The starting design is a 74-residue minibinder that sits against the HutD protein from Chitinimonas, holding on with both ends of its chain and a pair of strands. The structures here are models, so every effect on binding is a prediction rather than a measurement.

The target sequence: MHRPVRLIPHPSLSPMPWKNGGGVTREIASYPAGSGLNDFIWRISLADVEQDGAFSVFAGVQRSIVLLDGEGMRLRWDDGARHDLQRYQPFGFAGEDALYCALFDGPTRDFNLMLRRGRVQGRLVRQDLAQGESRRETLAANDDFLLAFCAAGSIELRGDTCDTYTLNTFDTLEIGPGDTLCGELVGLAPDSVLLLARLQLLD

The starting binder: QLPFRNVLYVPLDDDGDFFMPVEDKNDDDVIDEEEFDEGYEKFKKKHPDKKLTREEFRKFVDKAQEKGLFNAIH

Backbone model:
Amino acid sequence: MHRPVRLIPHPSLSPMPWKNGGGVTREIASYPAGSGLNDFIWRISLADVEQDGAFSVFAGVQRSIVLLDGEGMRLRWDDGARHDLQRYQPFGFAGEDALYCALFDGPTRDFNLMLRRGRVQGRLVRQDLAQGESRRETLAANDDFLLAFCAAGSIELRGDTCDTYTLNTFDTLEIGPGDTLCGELVGLAPDSVLLLARLQLLD
Amino acid sequence: QLPFRNVLYVPLDDDGDFFMPVEDKNDDDVIDEEEFDEGYEKFKKKHPDKKLTREEFRKFVDKAQEKGLFNAIH
Repeated sequence: MHRPVRLIPHPSLSPMPWKNGGGVTREIASYPAGSGLNDFIWRISLADVEQDGAFSVFAGVQRSIVLLDGEGMRLRWDDGARHDLQRYQPFGFAGEDALYCALFDGPTRDFNLMLRRGRVQGRLVRQDLAQGESRRETLAANDDFLLAFCAAGSIELRGDTCDTYTLNTFDTLEIGPGDTLCGELVGLAPDSVLLLARLQLLD
Repeated sequence: QLPFRNVLYVPLDDDGDFFMPVEDKNDDDVIDEEEFDEGYEKFKKKHPDKKLTREEFRKFVDKAQEKGLFNAIH
């Protein structure tokens, strides 16, 4: 069974300004198709954070955030705990957490992965590729989705049984359920960074 | 229970280093008395050393609500 593949270019994303005017979120994809903030099983998005502010709360959701651009931010929990984001390094936290974002110096951009606990599982993994470096990847039959996001540079994805796709910075490739799929990831630019998530639906 | 929660972020000091989340359960951007009462009880548990009266806490909540400090980053 061939897997559905969707290339999601960064320019195609619709900006959704926040109520308080402090930034913009661009949803990249969500599952099921057409789901919103209250019925997604998984969701990925880009956020432009232009001022200090609170994170939205999502009960029953595991979140991963990745700083992509800007001078950085500190996350603060309501108990006084804090974490400073490192560029390109995934950081996981519970969607139930009440978090406040303090920007170090000016606007930032981040990538978010949201997984509904008990409905889906997976991990967000960083991959660094030099220009011309290739890496063999396999998507097992029980991997229901592969989400591939180009965080820096440019990446080519060559599937053994699907078309070849080029991801420029902030482009995404979504691969849905199907048979085992093998292929190659190829760095097309110096210092390319790819974020990968293999997701398994839970019943 | 729906995943998204509308939460008012109530700063407890001038620097914003400490805050109290107060949930707006019906998502109307208004904290009603039940929502306020729950927030105050949680505040007393989380910040026993601050010793705010109910009326002092209400002033912080009203100030946050007037400024529209509901959650936004998602």

The binder's N-terminal loop runs along the target's N38 and V57 to A59, making backbone hydrogen bonds. Its strands bring Y9, F19 and P21 against a patch around the target's A98, while its D17 and K46 form salt bridges with the target's R76 and D78. The C-terminal tail, N71 to H74, lies by the target's W18 and A54 to S56. Each step alters the baseline, meaning the best design so far.

## Step 1: Positions 3, 5 and 71

How would binding shift with P3R/R5Y/N71V? It would probably weaken sharply. In the baseline, P3 and R5 make backbone hydrogen bonds to the target's A59 and V57, and N71 bonds to the target's S56. Valine cannot supply a side-chain hydrogen bond, and arginine may be unwelcome near the target's R116. The variant has no reliable placement, however, so the cause stays open.

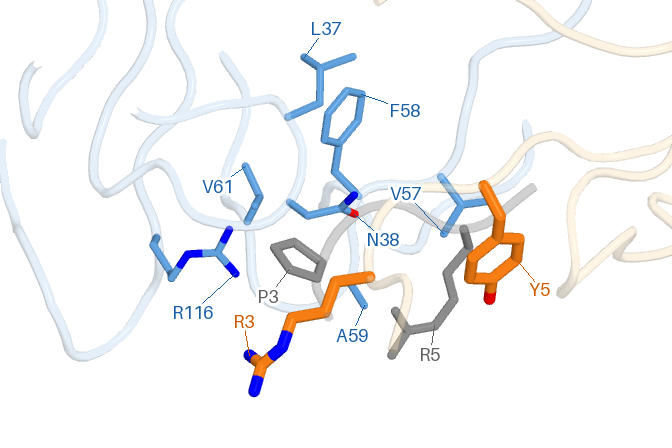
P3R and R5Y near the target's N38, V57, A59 and R116, with old side chains gray, new ones orange and target residues blue. Throughout, dashed lines are the polar contacts of just the one model drawn; the discussion ignores those that don't recur across predictions.

## Step 2: Positions 21 and 73

True or false: P21M/I73R would boost affinity. True, predicted affinity goes up, and this becomes the baseline. P21 rests on the target's D78 and A98, whereas the longer M21 reaches the target's A54, A98 and Y100, a good setting for a greasy side chain. R73 gives up some of isoleucine's hydrophobic contacts but stays on the target's W18 and F55. It also forms a salt bridge with the target's D110, despite the like charge of R63 nearby. Either substitution could account for the gain.

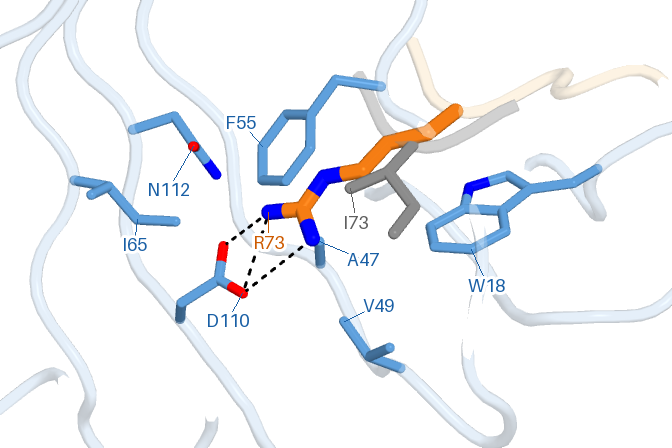
I73R among the target's W18, V49, F55 and D110.

## Step 3: Positions 3, 7 and 16

Is binding preserved, improved or reduced following P3L/V7A/G16L? Greatly reduced, by prediction, with no convincing complex to inspect. Beforehand, P3 rests on the target's N38, V7 only grazes the surface, and G16's backbone bonds to the target's R76. Glycine permits loop shapes that leucine resists, but any of the three changes could be responsible.

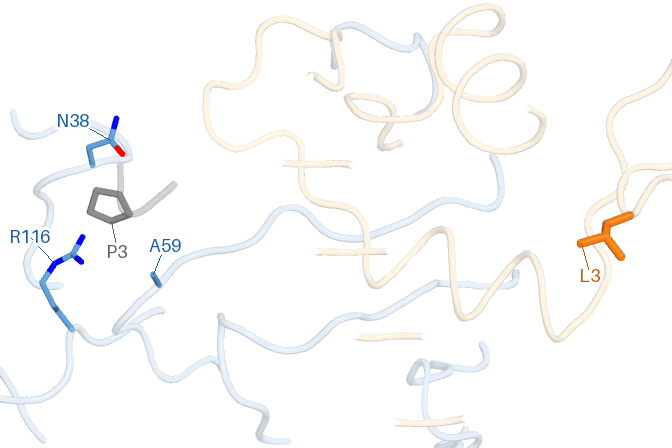
P3L, laid onto the earlier design's pose, near the target's N38, A59 and R116.

## Step 4: Positions 2 and 21

How should L2F/M21K rank against the baseline? Far below it in predicted binding. The model cannot settle on a position for this variant. Lysine would bring a charge to methionine's nonpolar contacts with the target's A54, A98 and Y100, which is a plausible cost. The bulkier F2, replacing a leucine against the target's N38, may also contribute.

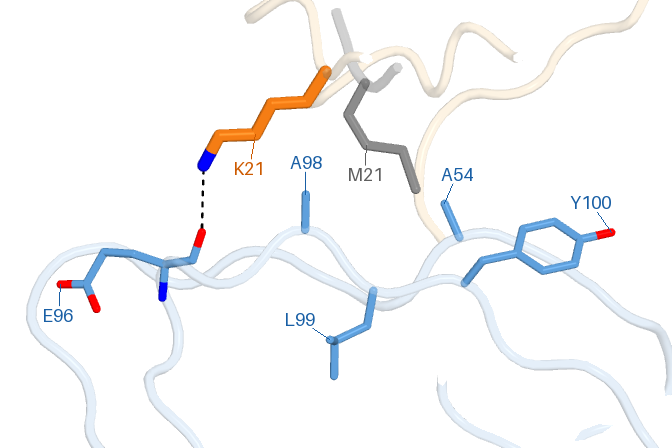
M21K beside the target's A54, A98, L99 and Y100.

## Step 5: Positions 16 and 29

What would G16E/D29P do to binding? It would likely weaken it. E16 keeps glycine's backbone hydrogen bond to the target's R76, but P29 loses aspartate's salt bridge with the target's K19 and finds nothing lasting in its place. The missing charge pair may matter, as may the restrictions both substitutions put on their loops.

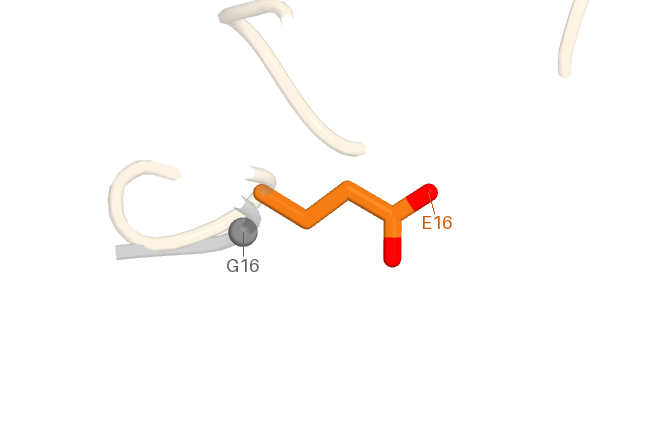
G16E, with no target residue close enough to be drawn.

## Step 6: Position 17

True or false: D17W would raise affinity. False; predicted affinity goes down. In this baseline, D17 pairs with the target's R82. Tryptophan spreads across the target's R74, R76, G80 and R82, touching more surface but losing the salt bridge. This arginine-rich patch seems to value a negative charge over bulk.

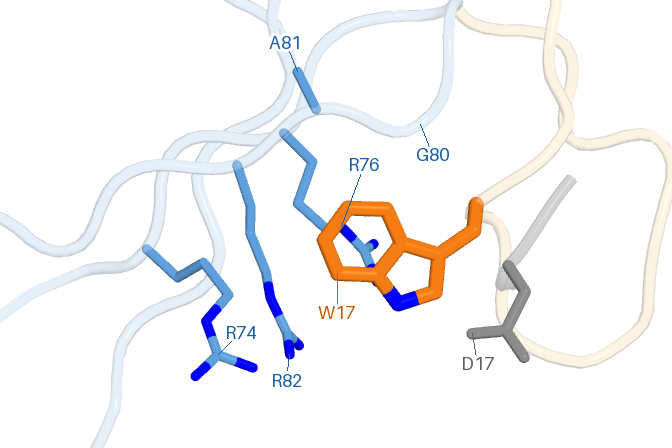
D17W near the target's R74, R76, G80 and R82.

## Step 7: Positions 47 and 70

Does H47F/F70W preserve, improve or reduce binding? It is predicted to preserve it, and the baseline stays. Histidine and phenylalanine at 47 both just brush the target's D78. Position 70 bonds to the target's N20 through its backbone with either ring, so neither swap appears to change much at the interface.

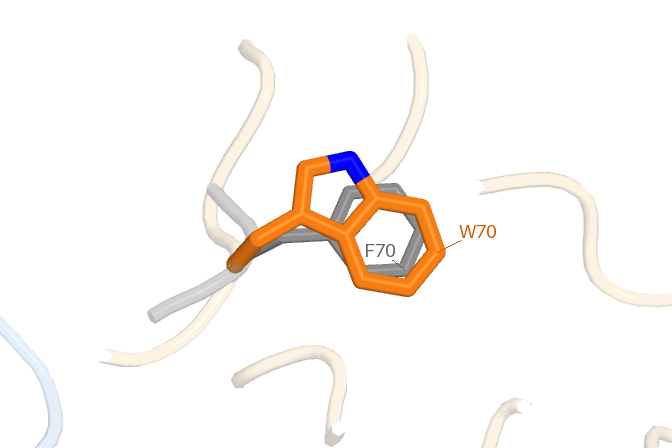
F70W, which has no target residue near enough to show.

## Step 8: Positions 3, 4 and 70

Where should P3I/F4E/F70W rank? Above the baseline in predicted binding, so all three substitutions are carried forward. I3 keeps proline's contacts with the target's N38 and A59, adds a backbone hydrogen bond to N38, and reaches the target's F40, F58 and R116. Unlike proline, isoleucine has a backbone NH to offer, and its branched side chain suits those aromatic neighbors.

E4 gives up phenylalanine's packing against the target's L37 and S56 but retains contact with F58 and the backbone bond to N38. W70 still bonds to the target's N20. I3 is an appealing explanation, though it is not tested alone.

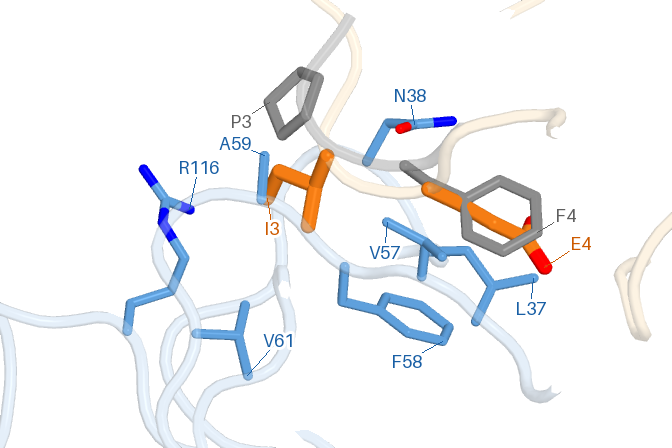
P3I and F4E alongside the target's L37, N38, F58, A59 and R116.

## Step 9: Position 73

How would binding respond to R73A? It would probably fall steeply. In the current baseline, R73 is modeled against the target's K19, sharing a backbone hydrogen bond despite their like charges, and its earlier salt bridge is absent. A73 instead bonds through its backbone to the target's W18 and S56, and neighboring tail residues lose contacts. A long side chain may help seat the tail, although the shifting models leave arginine's exact role uncertain.

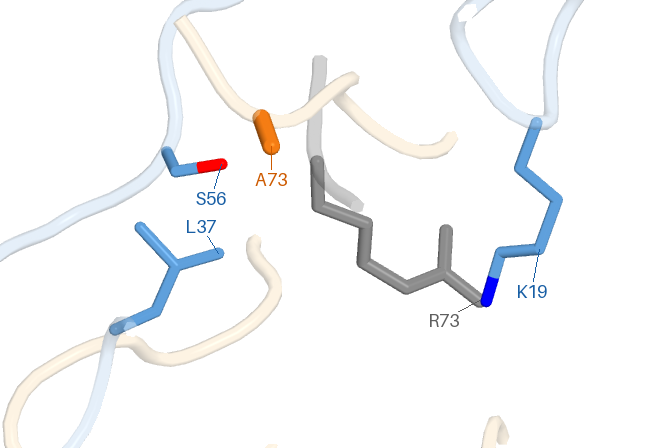
R73A with the target's K19, L37 and S56.

## Step 10: Positions 5, 9 and 27

True or false: R5A/Y9I/D27S would strengthen binding. False; predicted affinity drops a long way, and no dependable pose emerges. In the baseline, R5 lies against the target's V57 and A59, Y9 meets the target's Y100, and D27 skims the target's K19. Shortening R5 and removing the ring at 9 could each cost packing, but their effects cannot be separated.

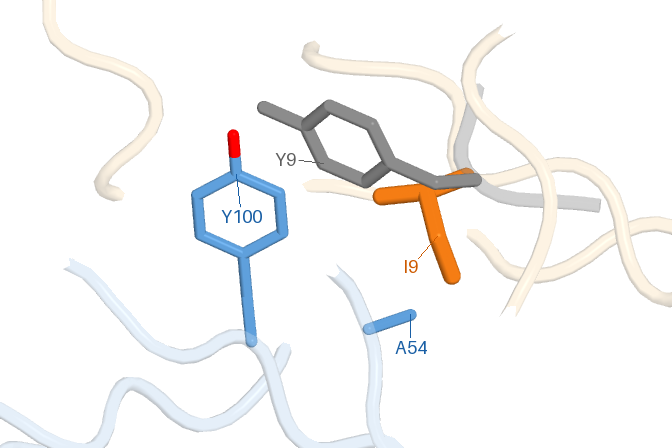
Y9I near the target's A54 and Y100.

## Step 11: Positions 17 and 19

Is binding preserved, improved or reduced after D17E/F19L? The prediction is a large reduction. D17 now forms its salt bridge with the target's R76, which E17 hardly reaches despite carrying the same charge. F19 covers the target's W77, D78 and Y100, while L19 keeps only Y100. Both swaps look conservative, yet both lose contacts, suggesting that length and shape matter here.

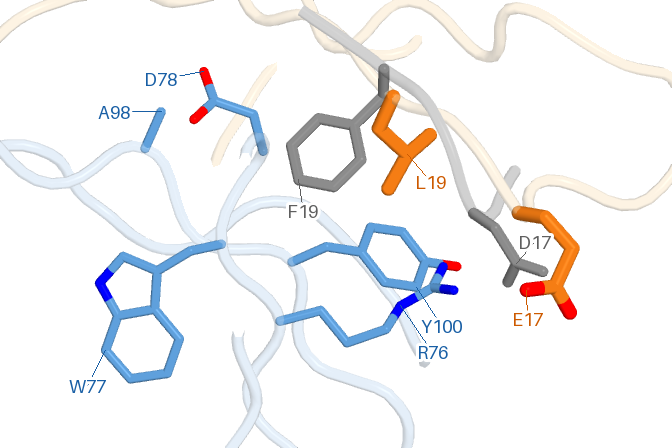
F19L and D17E by the target's R76, W77, D78 and Y100.

## Step 12: Position 72

How should A72Y compare with the baseline? It falls far below in predicted binding. A72 sits against the target's W18 and S56, with a backbone hydrogen bond to A54. Tyrosine keeps that bond and adds contacts along the target's Q51 to G53, but the binder's W70 and N71 both lose their bonds to the target's N20. The large ring seems to gain its contacts by unsettling the rest of the tail.

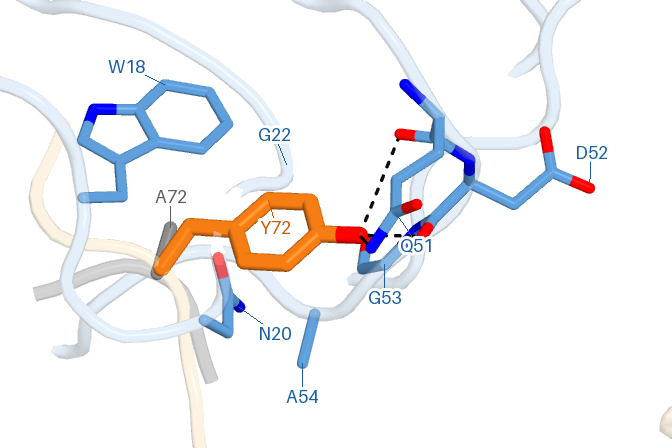
A72Y among the target's W18, N20 and Q51 to A54.

## Step 13: Positions 3, 4 and 47

Which way would I3P/E4L/H47F move binding? It would likely weaken. Restoring proline removes position 3's backbone bond to the target's N38 and its packing against F40, F58 and R116. L4 adds contact with the target's L37, and F47 remains at the fringe. The result fits a useful role for I3, though losing E4's charge, or the D17 salt bridge that also disappears, could matter too.

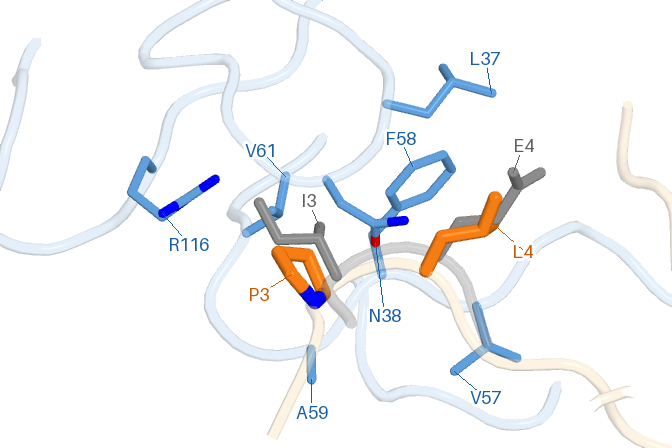
I3P and E4L beside the target's L37, N38, F58 and R116.

## Step 14: Positions 21 and 73

True or false: M21R/R73E would increase affinity. False; it is predicted to fall sharply. Of methionine's contacts with the target's A54, A98 and L99, R21 keeps only A98. E73 might seem a natural partner for the target's K19, but it bonds to that residue's backbone and forms no salt bridge. The whole binder shifts, and I3 loses much of its hold. Either charge change could be behind this.

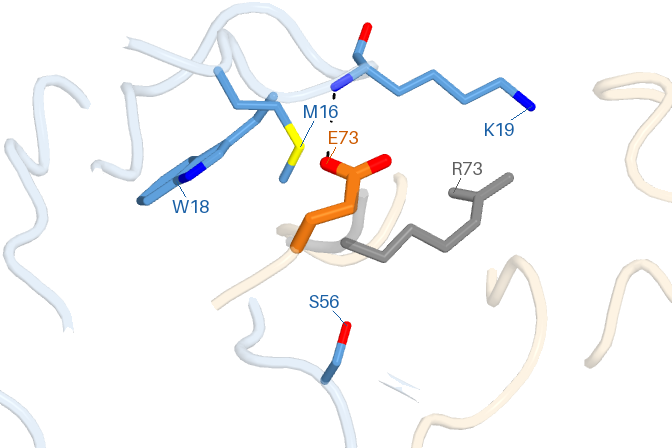
R73E near the target's M16, W18, K19 and S56.

## Step 15: Positions 4 and 72

Does E4R/A72S leave binding preserved, improved or reduced? Heavily reduced, according to the prediction. R4 keeps glutamate's contacts and adds the target's L37, while S72 gains hydrogen bonds to the target's S56. However, the binder's N71 and R73 lose their bonds to the target's F55 and K19. A rearranged tail or the reversed charge at 4 may be costly, but the contacts do not clearly explain so large a drop.

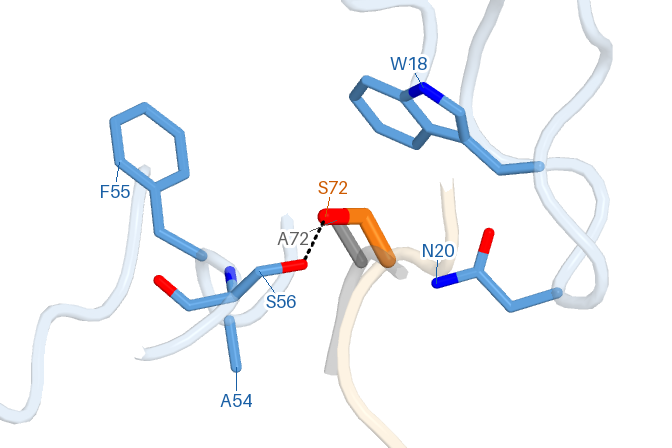
A72S with the target's W18, A54, F55 and S56.

## Step 16: Positions 47 and 72

Where does H47F/A72K stand against the baseline? Far below it in predicted binding, without a trustworthy docked structure. H47 scarcely meets the target, and H47F is part of the neutral pair in step 7. Suspicion therefore leans toward fitting a long, charged lysine where alanine sits by the target's W18 and S56, though this step does not isolate it.

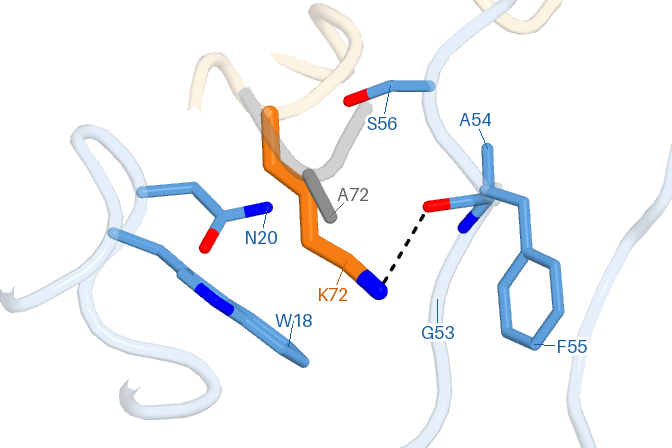
A72K near the target's W18, N20, A54 and S56.

## Step 17: Position 2

How would binding change with L2N? It would probably strengthen, and the substitution is kept. Both side chains rest against the target's N38. Elsewhere, the binder's F19 gains contact with the target's R76, and M21 with the target's Y100. A polar residue may suit this spot near the chain's end, but the local contacts do not explain the gain.

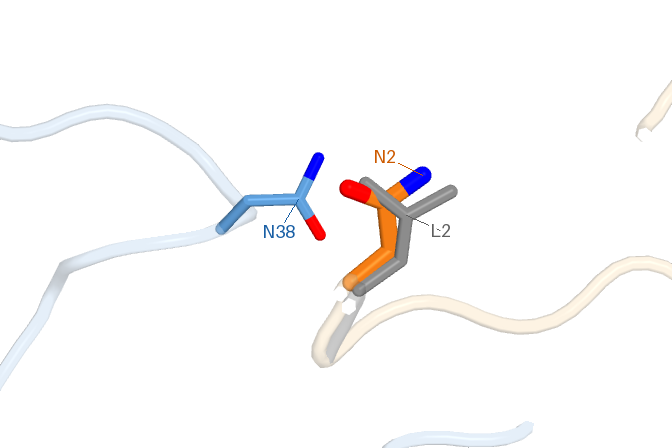
L2N next to the target's N38.

## The resulting design

The best design overall carries L2N/P3I/F4E/P21M/F70W/I73R. It is predicted to bind far better than the start, and its interface is modeled with confidence.

Its sequence: QNIERNVLYVPLDDDGDFFMMVEDKNDDDVIDEEEFDEGYEKFKKKHPDKKLTREEFRKFVDKAQEKGLWNARH

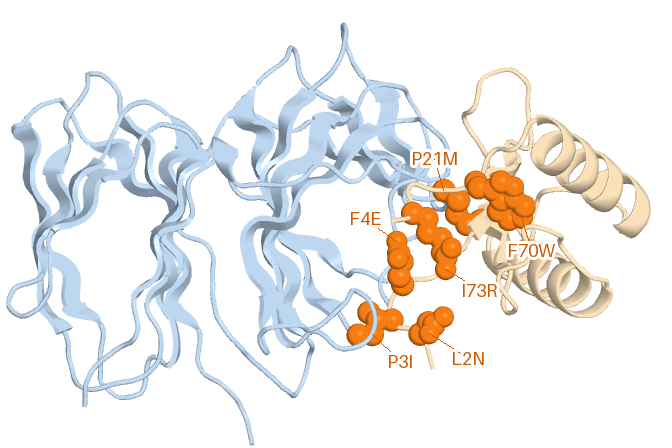
The whole final complex, with the target pale blue, the binder pale orange and side chains that differ from the start as orange spheres.

## What this target wants

The predictions favor an N-terminal loop whose positions 3 to 5 make backbone hydrogen bonds to the target's N38, V57 and A59. Asparagine is preferred over leucine at 2, and isoleucine at 3 fits against the target's F40 and F58. Glutamate works at 4, though its own contribution is unresolved.

On the binder's strands, the favored designs keep aromatic Y9 and F19 and nonpolar M21 around the target's Y100. Both variants with a positive charge at 21 fare badly, each alongside another substitution. Nearby, the models favor keeping G16 and D17 by the target's arginines, and K46 paired with the target's D78.

In the tail, they favor a small alanine at 72 and arginine at 73, with positions 70 and 71 bonding to the target's N20. The clearest things to avoid, each tested alone, are tryptophan at 17, tyrosine at 72 and alanine at 73. Both added rings touch more of the target yet lower predicted binding, so new contacts seem worthwhile only when the existing salt bridges and backbone bonds survive.